# Mutating an antibody Fv against a Chromatiales DUF177 domain-containing protein

Target, a DUF177 domain-containing protein from Chromatiales: MLTFPRTAQADPAEIESVFKEELAAMAPDELPLQRGMAHGSVADGERLSAMVIRADIDADHVRIRAGLFFSSVVAGCACHNDPTPMAEEAEYCEASFEIERPGGSTVVRLLD

Starting Fv, numbered sequentially along each chain: VH: QVQLQQSGTELKKPGASVKISCKATGYTYTGVLNEWIKQRPGHGLEWIGEILLVAGVANYNENFKGKATFTANTSSNTVYMQLSSLTSEDSAVYYCARRDFGGRDLYWGQGTLVTVSA VL: DIVMTQSQKFMSTSVGDRVSVTCKASQNVYSDLAWYQEKPGQSPKTLIYSATKLKSGVPDRFTGSASGTDFTLTITNVQSEDLAEYFCQQFFLDPLTFGGGTKLEIK

Modelled complex:
């Protein structure tokens, strides 16, 4: 269950920083990063970053459009004793976070 | 390898404006942030802000709001920074940089010297 | 703003030595920290990203470590080409901020 309880209750001036802090503390596999990949084959969600593109706040919701920056690896065959390390690829996707107030229940949807 | 090529040295008078370009060449990928950094002797490095090229969204350091403006030409993989109302405080080397992995890996341009003098 | 403090402004060492450059964040930045090297006459380049990860092409005598808000760049077997200024930077929250730099001199 994806929740952003601190973001749901944050003052408008602090929404972006509180959202980034809550996201940073979140378990990495709660986000649909695999669907957002353009380059690698396996998402590495252990450490992601976000840029808040837009935040809209009303009485019932905090709606955040964010750019999500993460890495992926190209899953390769280690055949024939090739010592080449798996390459990290930079990944970017945009997502909307619809966060219910005040409890923080959240629906995440990937944007195009 | 990605390379960032900045426009050349600028000599300006107080009150003028300047536009610095930063062109990326080599392998490129989507979702990168283009950063701008100011370096004055004795003042270290100061982040001016960033532009997310794919979304056209810029974030500015509060100290540079009204001073710096970022634009981009995605077809030429080029970003621009315009500095307005130049004063001697704007004399510096300006770096563009490309950050990926959420800013984890930063590639730097060669720098552009801007000198503002009467 | 998150303040990044490099308390050692100058360090002097000899080839073959081990040195550590320190950087302290004023609040938690998680692993959103990088180390940069600026050699005389050159633009900065990345040595370490994500606090501890070595950038491809950087010698493995450079290592990054973290303990809470304390970050360390360690250079083992220092070489003459390591003459440079070293900066940390956090990229967790805007505005992104740099440490003041540590100039390393090689005897």
């Amino acid at each position: 269950m994806l929740t952003f309880p601190r973001t749901a209750q944050a003052d408008p001036a602090e929404i972006e920083s509180v959202f980034k802090e809550e996201l940073a503390a979140m378990a990495p596999d709660e986000l649909p990063l695999q669907r957002g990949m353009a380059h690698g084959s396996v998402a590495d969600g252990e450490r992601l970053s976000a840029m808040v593109i837009r935040a809209d706040i009303d009485a019932d919701h905090v709606r955040i459009r964010a750019g999500l920056f993460f890495s992926s690896v190209v899953a390769g065959c280690a055949c024939h004793n090739d010592p080449t390390p798996m390459a990290e690829e930079a990944e970017y996707c945009e997502a909307s976070f619809e966060i219910e107030r005040p409890g923080g229940s959240t629906v995440v949807r990937l944007l195009d | 390898q990605v390379q960032l090529q900045q426009s050349g040295t600028e000599l300006k008078k107080p009150g003028a404006s300047v536009k610095i370009s930063c062109k990326a060449t080599g392998y490129t990928y989507t979702g990168v942030l283009n950063e701008w950094i100011k370096q004055r002797p004795g003042h270290g490095l100061e982040w001016i802000g960033e532009i997310l090229l794919v979304a056209g969204v810029a974030n500015y350091n509060e100290n540079f709001k009204g001073k710096a403006t970022f634009t981009a030409n995605t077809s030429s993989n080029t970003v621009y920074m315009q500095l307005s109302s130049l004063t001697s405080e704007d004399s510096a080397v300006y770096y563009c940089a490309r950050r990926d992995f959420g800013g984890r890996d930063l590639y730097w341009g060669q720098g552009t010297l801007v000198t503002v003098s009467a | 703003d998150i303040v990044m403090t490099q308390s050692q402004k100058f360090m002097s060492t000899s080839v073959g030595d081990r040195v550590s450059v320190t950087c302290k964040a004023s609040q938690n930045v998680y692993s959103d920290l990088a180390w940069y090297q600026e050699k005389p006459g050159q633009s900065p380049k990345t040595l370490i990203y994500s606090a501890t990860k070595l950038k491809s092409g950087v010698p493995d005598r450079f290592t990054g470590s973290a303990s809470g808000t304390d970050f360390t760049l360690t250079i083992t077997n220092v070489q003459s080409e390591d003459l440079a200024e070293y900066f940390c930077q956090q990229f967790f929250l805007d505005p992104l901020t740099f440490g003041g730099g540590t100039k390393l001199e090689i005897k």

All structures and binding effects here are computational predictions, not experimental measurements.

Trial 1. Problem: After mutating VH leucine 52 to isoleucine, is the binder predicted to attach better? Solution: No, it is predicted to attach far less well. VH Leu52, in CDR-H2, rests against a hydrophobic patch formed by target Met51, Phe69 and Tyr92. With isoleucine, no reliable bound arrangement emerges. The two side chains are equal in size, so the likely difficulty is shape: isoleucine branches closer to the backbone. The starting design remains the parent, the best design so far.

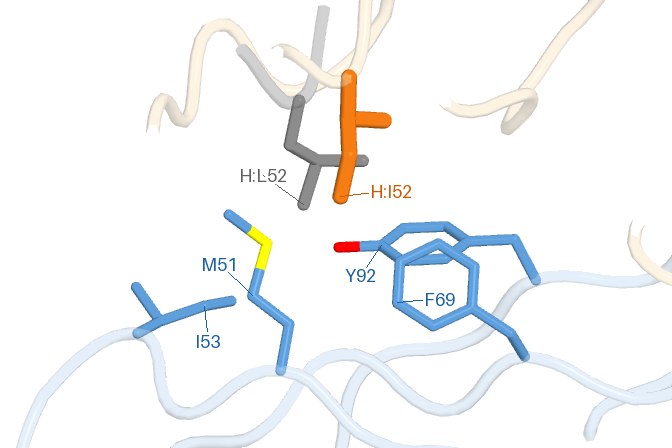
VH leucine 52 (gray) to isoleucine (orange), with target Met51, Ile53, Phe69 and Tyr92 in blue. Here and below, any dashes link polar atoms that lie close in one sampled model; some don't hold up in repeat predictions, and the text doesn't count them.

Trial 2. Problem: Is VL leucine 93 to phenylalanine a predicted upgrade? Solution: No, it is a large predicted downgrade. VL Leu93, in CDR-L3, lies against Ser17 and Lys20 on a target helix. The mutant cannot be placed on the target with confidence, which suggests that this spot has little room for a rigid aromatic ring. Leucine stays.

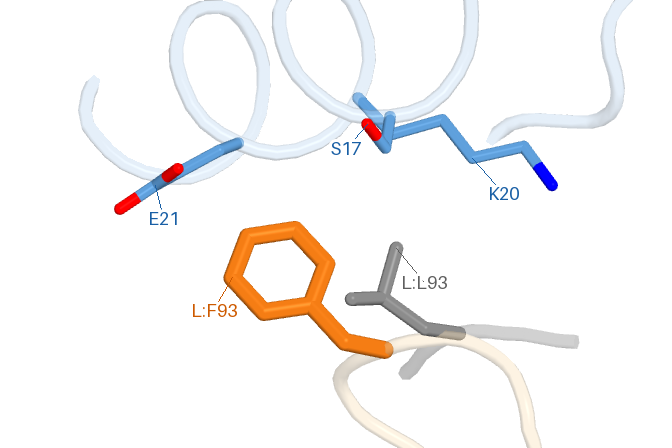
VL leucine 93 to phenylalanine, beside target Ser17, Lys20 and Glu21.

Trial 3. Problem: Does VH arginine 104 to proline impair predicted binding? Solution: Yes, predicted binding is impaired. VH Arg104, in CDR-H3, leans on target Arg47 and hydrogen-bonds to its backbone, although both residues are positive. Proline removes that charge pairing but makes no lasting contact, and VL Leu93 loses target Lys20. The lost contacts, and perhaps a stiffer loop, seem to outweigh any relief from repulsion. The parent is unchanged.

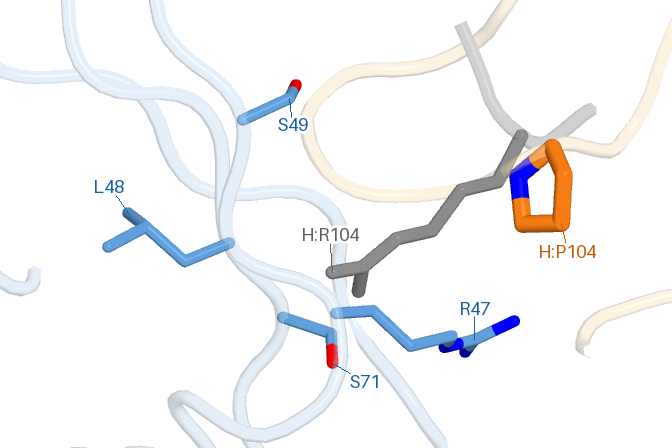
VH arginine 104 to proline, with target Arg47, Leu48, Ser49 and Ser71.

Trial 4. Problem: Could VH arginine 104 to tryptophan boost predicted binding? Solution: No, binding is expected to stay level. Tryptophan trades the hydrogen bond and the like-charge pairing for packing across target Arg47, Leu48 and Ser49. VL Ser50 gains a hydrogen bond to target Arg47, VH Phe101 exchanges target Glu89 and Ala90 for Ser49, and VH Leu33 loses target Met51. Gains and losses apparently cancel, and the parent keeps arginine.

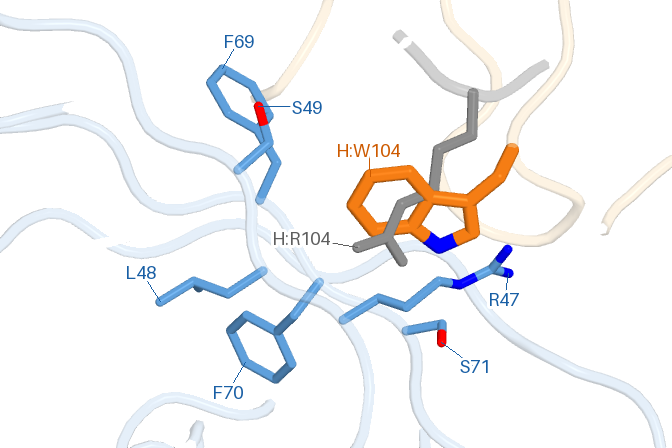
VH arginine 104 to tryptophan, with target Arg47 through Ser49 and Phe69 through Ser71.

Trial 5. Problem: With VH glycine 31 to isoleucine, is the binder expected to attach better than before? Solution: No, it is expected to attach less well. VH Gly31, in CDR-H1, only grazes target Phe69 and Tyr92. Isoleucine settles against Tyr92, while VH Phe101 loses target Glu89. The new contact may be too little to repay fitting a branched side chain where there was none. The mutation is set aside.

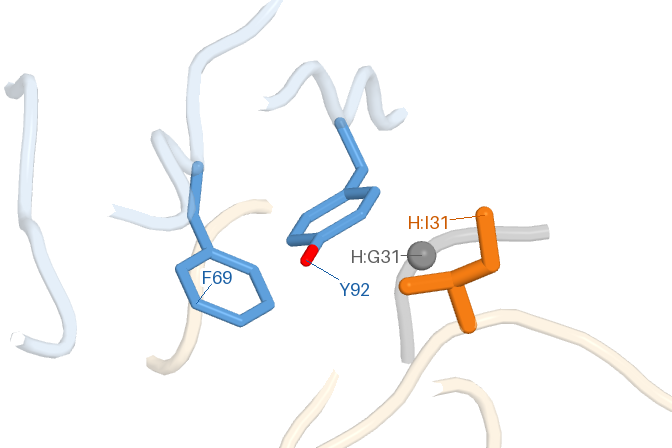
VH glycine 31 to isoleucine, beside target Phe69 and Tyr92.

Trial 6. Problem: Is VL tyrosine 30 to leucine an upgrade in the predictions? Solution: Yes, it is a predicted upgrade. In CDR-L1, tyrosine touches target Ala24, whereas leucine touches Glu21, a helical turn earlier. VL Phe92 shifts its contacts in the same direction, from target Glu21 and Ala24 to Ser17, and VL Leu93 loses target Lys20. The smaller side chain may let VL sit more comfortably along the helix. This design becomes the parent.

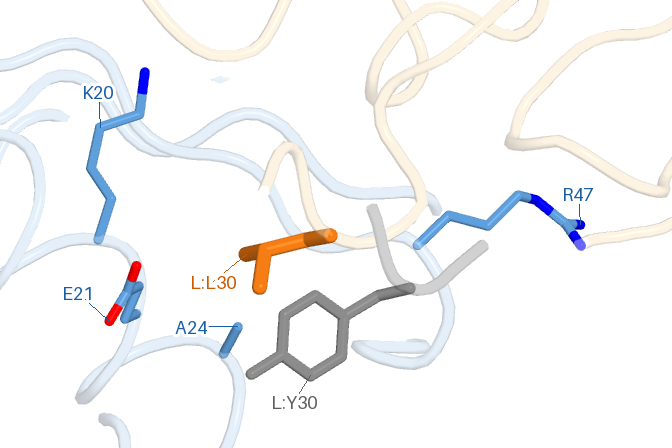
VL tyrosine 30 to leucine, with target Lys20, Glu21, Ala24 and Arg47.

Trial 7. Problem: On the parent carrying VL Leu30, does VH glycine 31 to isoleucine impair computed binding? Solution: No, it improves computed binding. Glycine again only brushes target Phe69 and Tyr92, but isoleucine now packs against Phe69, Glu91 and Tyr92, covering more of the strand surface than in trial 5. The VL mutation may seat the Fv so that isoleucine fits, and the same mutation thus has opposite outcomes in two parents. VH Ile31 is carried forward with VL Leu30.

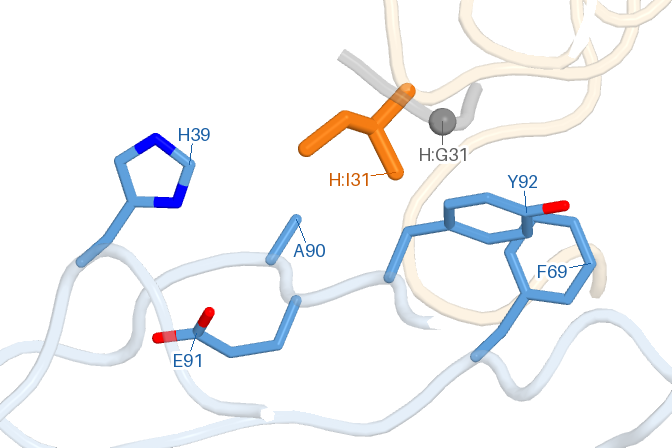
VH glycine 31 to isoleucine, with target His39, Phe69, Ala90, Glu91 and Tyr92.

Trial 8. Problem: Could VL leucine 93 to valine boost modelled affinity? Solution: No, modelled affinity stays about level. In this parent, leucine contacts target Glu16 and Ser17, and the shorter valine reaches both. VL Phe92 picks up target Glu21, but VL Asp94 comes near target Glu16, a meeting of negative charges that may offset the gain. The parent keeps leucine.

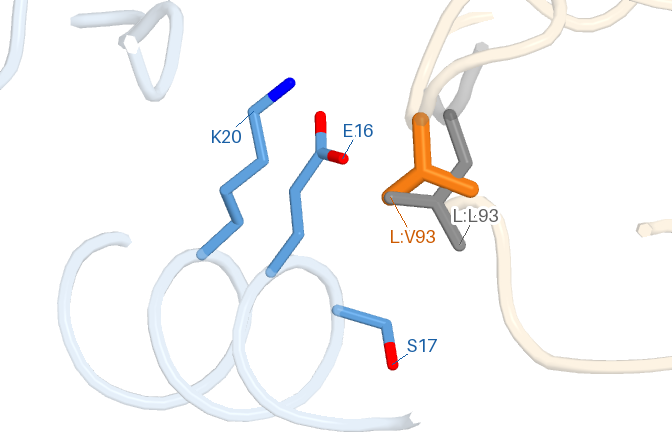
VL leucine 93 to valine, beside target Glu16, Ser17 and Lys20.

Trial 9. Problem: After VH glycine 102 to leucine, is the binder predicted to hold the target better? Solution: No, it is predicted to hold about as before. VH Gly102, in CDR-H3, makes a backbone hydrogen bond to target Ser49. Leucine gives this up and packs against target Arg47, while VH Arg104 loses its own packing there. This looks like an even exchange, and glycine stays.

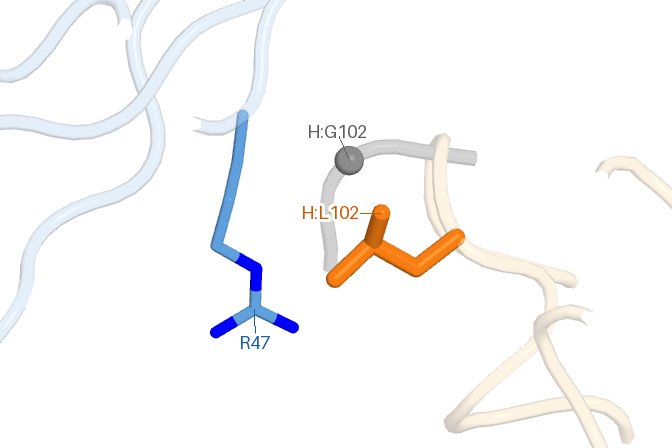
VH glycine 102 to leucine near target Arg47, with the parent overlaid on the new pose.

Trial 10. Problem: Is VH isoleucine 31 to methionine a computed upgrade? Solution: No, it is a computed downgrade. Methionine keeps target Glu91 and Tyr92 but touches the loop residue His39 in place of Phe69. A long, flexible side chain seems to suit this aromatic patch less well than a compact, branched one. Isoleucine is retained.

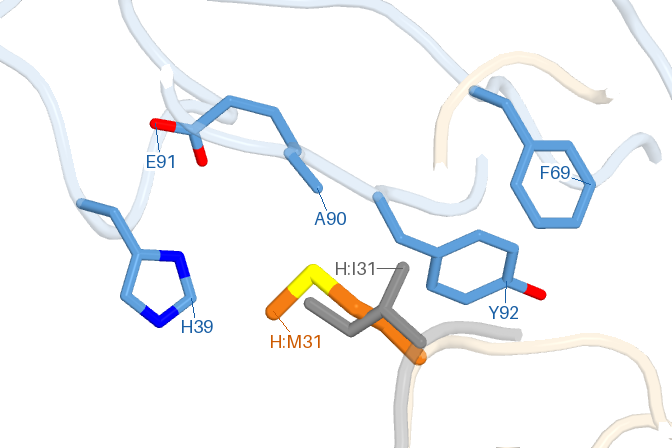
VH isoleucine 31 to methionine, with target His39, Phe69, Ala90, Glu91 and Tyr92.

Trial 11. Problem: Is VH tyrosine 29 to phenylalanine expected to impair binding? Solution: No, predicted binding is left intact. Neither ring at this CDR-H1 position stays in contact with the target. Removing the hydroxyl nevertheless separates VH Ile31 from target Phe69 and VH Ala55 from target Tyr92, and breaks the hydrogen bond from VH Gly102 to target Ser49. These losses do not explain the level outcome, and they caution against treating any one contact as decisive. The parent stands.

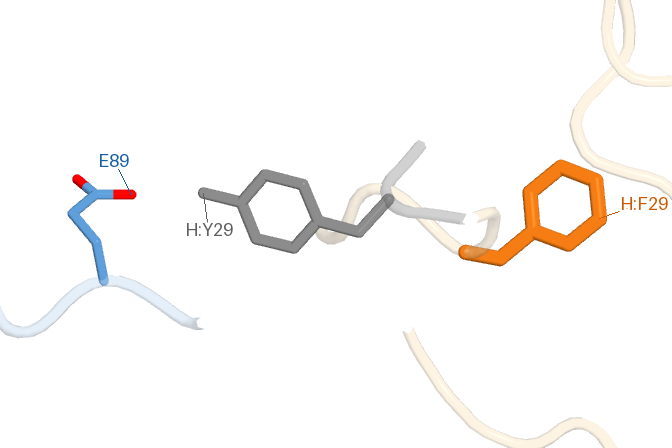
VH tyrosine 29 to phenylalanine, with target Glu89.

Trial 12. Problem: Could VL leucine 30 to tryptophan boost predicted affinity? Solution: No, it is predicted to reduce it. Tryptophan leaves target Glu21 for Ala24 and Ala25, and the Fv shifts. VL Phe92 regains target Glu21 and Ala24, and VH Arg104 forms a salt bridge with target Glu88. However, VH Ile31, Ala55 and Phe101 lose target Phe69, Tyr92 and Ser71, respectively. Like the original tyrosine, the large ring appears to favor a poorer seating farther along the helix. Leucine stays.

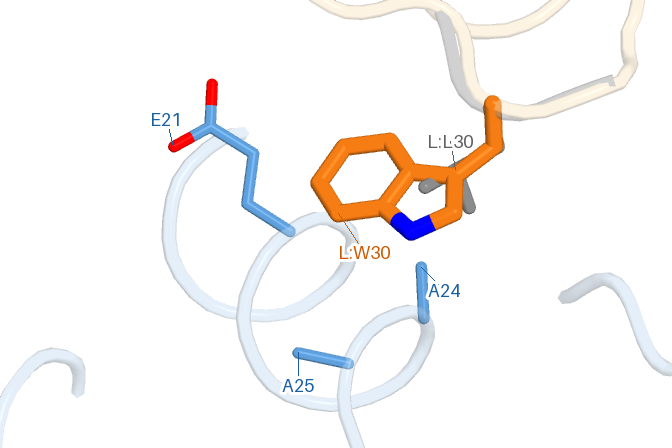
VL leucine 30 to tryptophan near target Glu21, Ala24 and Ala25, with the parent overlaid on the new pose.

Trial 13. Problem: With VH isoleucine 31 to phenylalanine, does the modelled binder attach better? Solution: No, it is predicted to attach less well. Phenylalanine touches target Ala90 and Tyr92 but misses Phe69 and Glu91, and VH Ala55 also comes away from target Tyr92. Together with the methionine result, this suggests that shape matters more here than hydrophobic bulk. The parent keeps isoleucine.

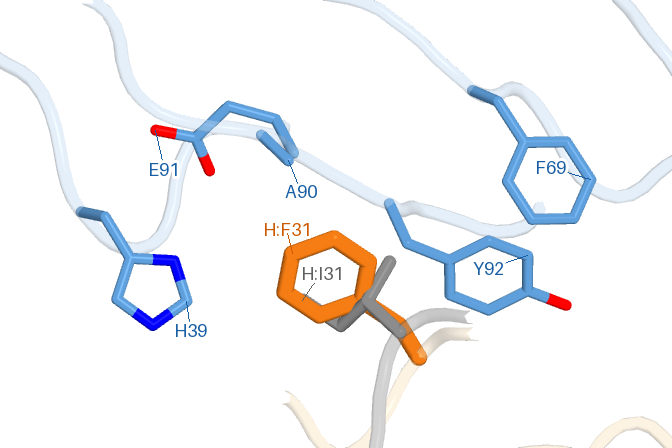
VH isoleucine 31 to phenylalanine, with target His39, Phe69, Ala90, Glu91 and Tyr92.

Trial 14. Problem: Is VH valine 57 to isoleucine expected to be an upgrade? Solution: Yes, an upgrade is predicted. In this parent, VH Val57 in CDR-H2 hardly reaches target Ile53. With one more carbon, isoleucine packs against both Met51 and Ile53, plausibly filling a gap beside these hydrophobic strand residues. VH Phe101 also gains target Phe69, although VH Gly102 loses its hydrogen bond to target Ser49. VH Ile57 joins the parent.

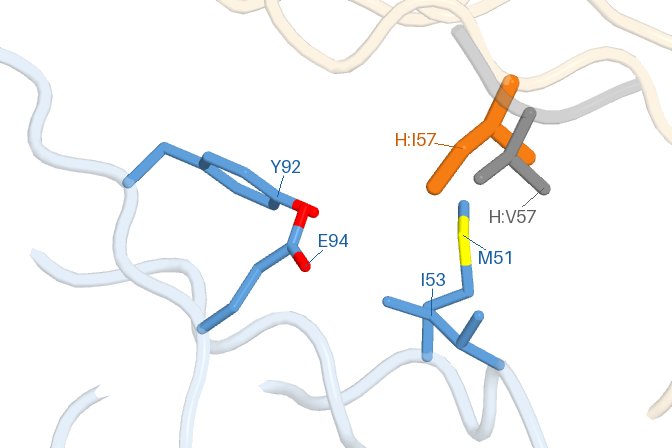
VH valine 57 to isoleucine, with target Met51, Ile53, Tyr92 and Glu94.

Trial 15. Problem: Does VL serine 31 to asparagine impair modelled binding? Solution: No, modelled binding is about unchanged. Neither small polar residue at this CDR-L1 position engages the target consistently, which probably explains the tolerance. VH Phe101 loses contact with target Phe70 at no evident cost. Serine is retained.

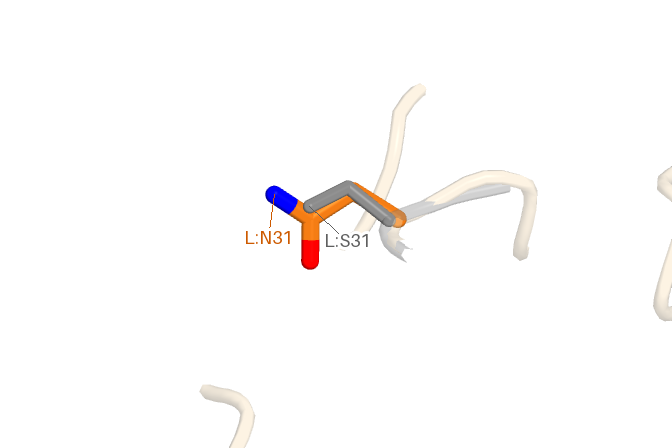
VL serine 31 to asparagine, with no target residue near enough to be drawn.

Trial 16. Problem: Could VL leucine 93 to proline boost computed binding? Solution: No, it is predicted to reduce binding sharply. Leucine lies against target Glu16 and Ser17, whereas the proline mutant yields no dependable complex. Because valine is tolerated, a shorter side chain is unlikely to be the whole cause. Proline restricts the backbone and removes its amide hydrogen, which may distort CDR-L3. The parent is unchanged.

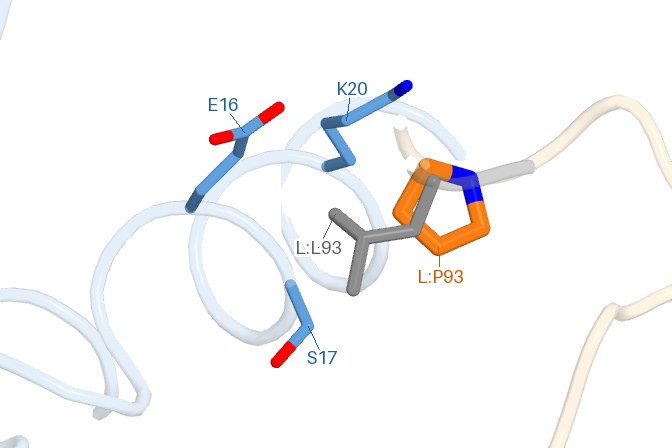
VL leucine 93 to proline near target Glu16, Ser17 and Lys20, with the mutant overlaid on the parent's pose.

The best design overall combines VL tyrosine 30 to leucine, VH glycine 31 to isoleucine and VH valine 57 to isoleucine. It is predicted to bind far better than the starting Fv, and its interface is modelled with confidence.

Final design: VH: QVQLQQSGTELKKPGASVKISCKATGYTYTIVLNEWIKQRPGHGLEWIGEILLVAGIANYNENFKGKATFTANTSSNTVYMQLSSLTSEDSAVYYCARRDFGGRDLYWGQGTLVTVSA VL: DIVMTQSQKFMSTSVGDRVSVTCKASQNVLSDLAWYQEKPGQSPKTLIYSATKLKSGVPDRFTGSASGTDFTLTITNVQSEDLAEYFCQQFFLDPLTFGGGTKLEIK

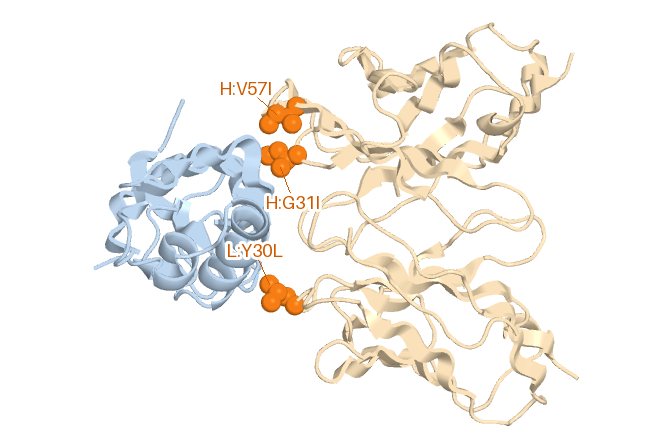
The whole final complex, with the target pale blue, the binder pale orange and the side chains that differ from the start as orange spheres.

The predictions favor a binder that covers the target's hydrophobic strand surface with closely fitting aliphatic side chains. VH Leu52 meets target Met51, Phe69 and Tyr92, and VH Ile57 meets target Met51 and Ile53. VH Ile31 spans target Phe69 and Ala90 through Tyr92, while VH Val54 and Ala55 add packing on that same tyrosine. The ring of VH Phe101 lies against target Arg47, Phe69 and Phe70. Nearby, VH position 104 accepts arginine or tryptophan, both long enough to reach target Arg47.

Along the target's helix, VL Asn28 hydrogen-bonds to target Glu21, VL Phe92 contacts target Ser17 and Lys20, and VL Leu93 contacts target Glu16 and Ser17. The predictions favor leucine or valine at VL position 93 and leucine at VL position 30. The latter may act mainly by seating the Fv, since VH Ile31 helps only once it is present.

The predictions argue against isoleucine at VH position 52, methionine or phenylalanine at VH position 31, large aromatic rings at VL positions 30 and 93, and proline at VL position 93 or VH position 104. On this target, they reward a side chain's fit more than its size.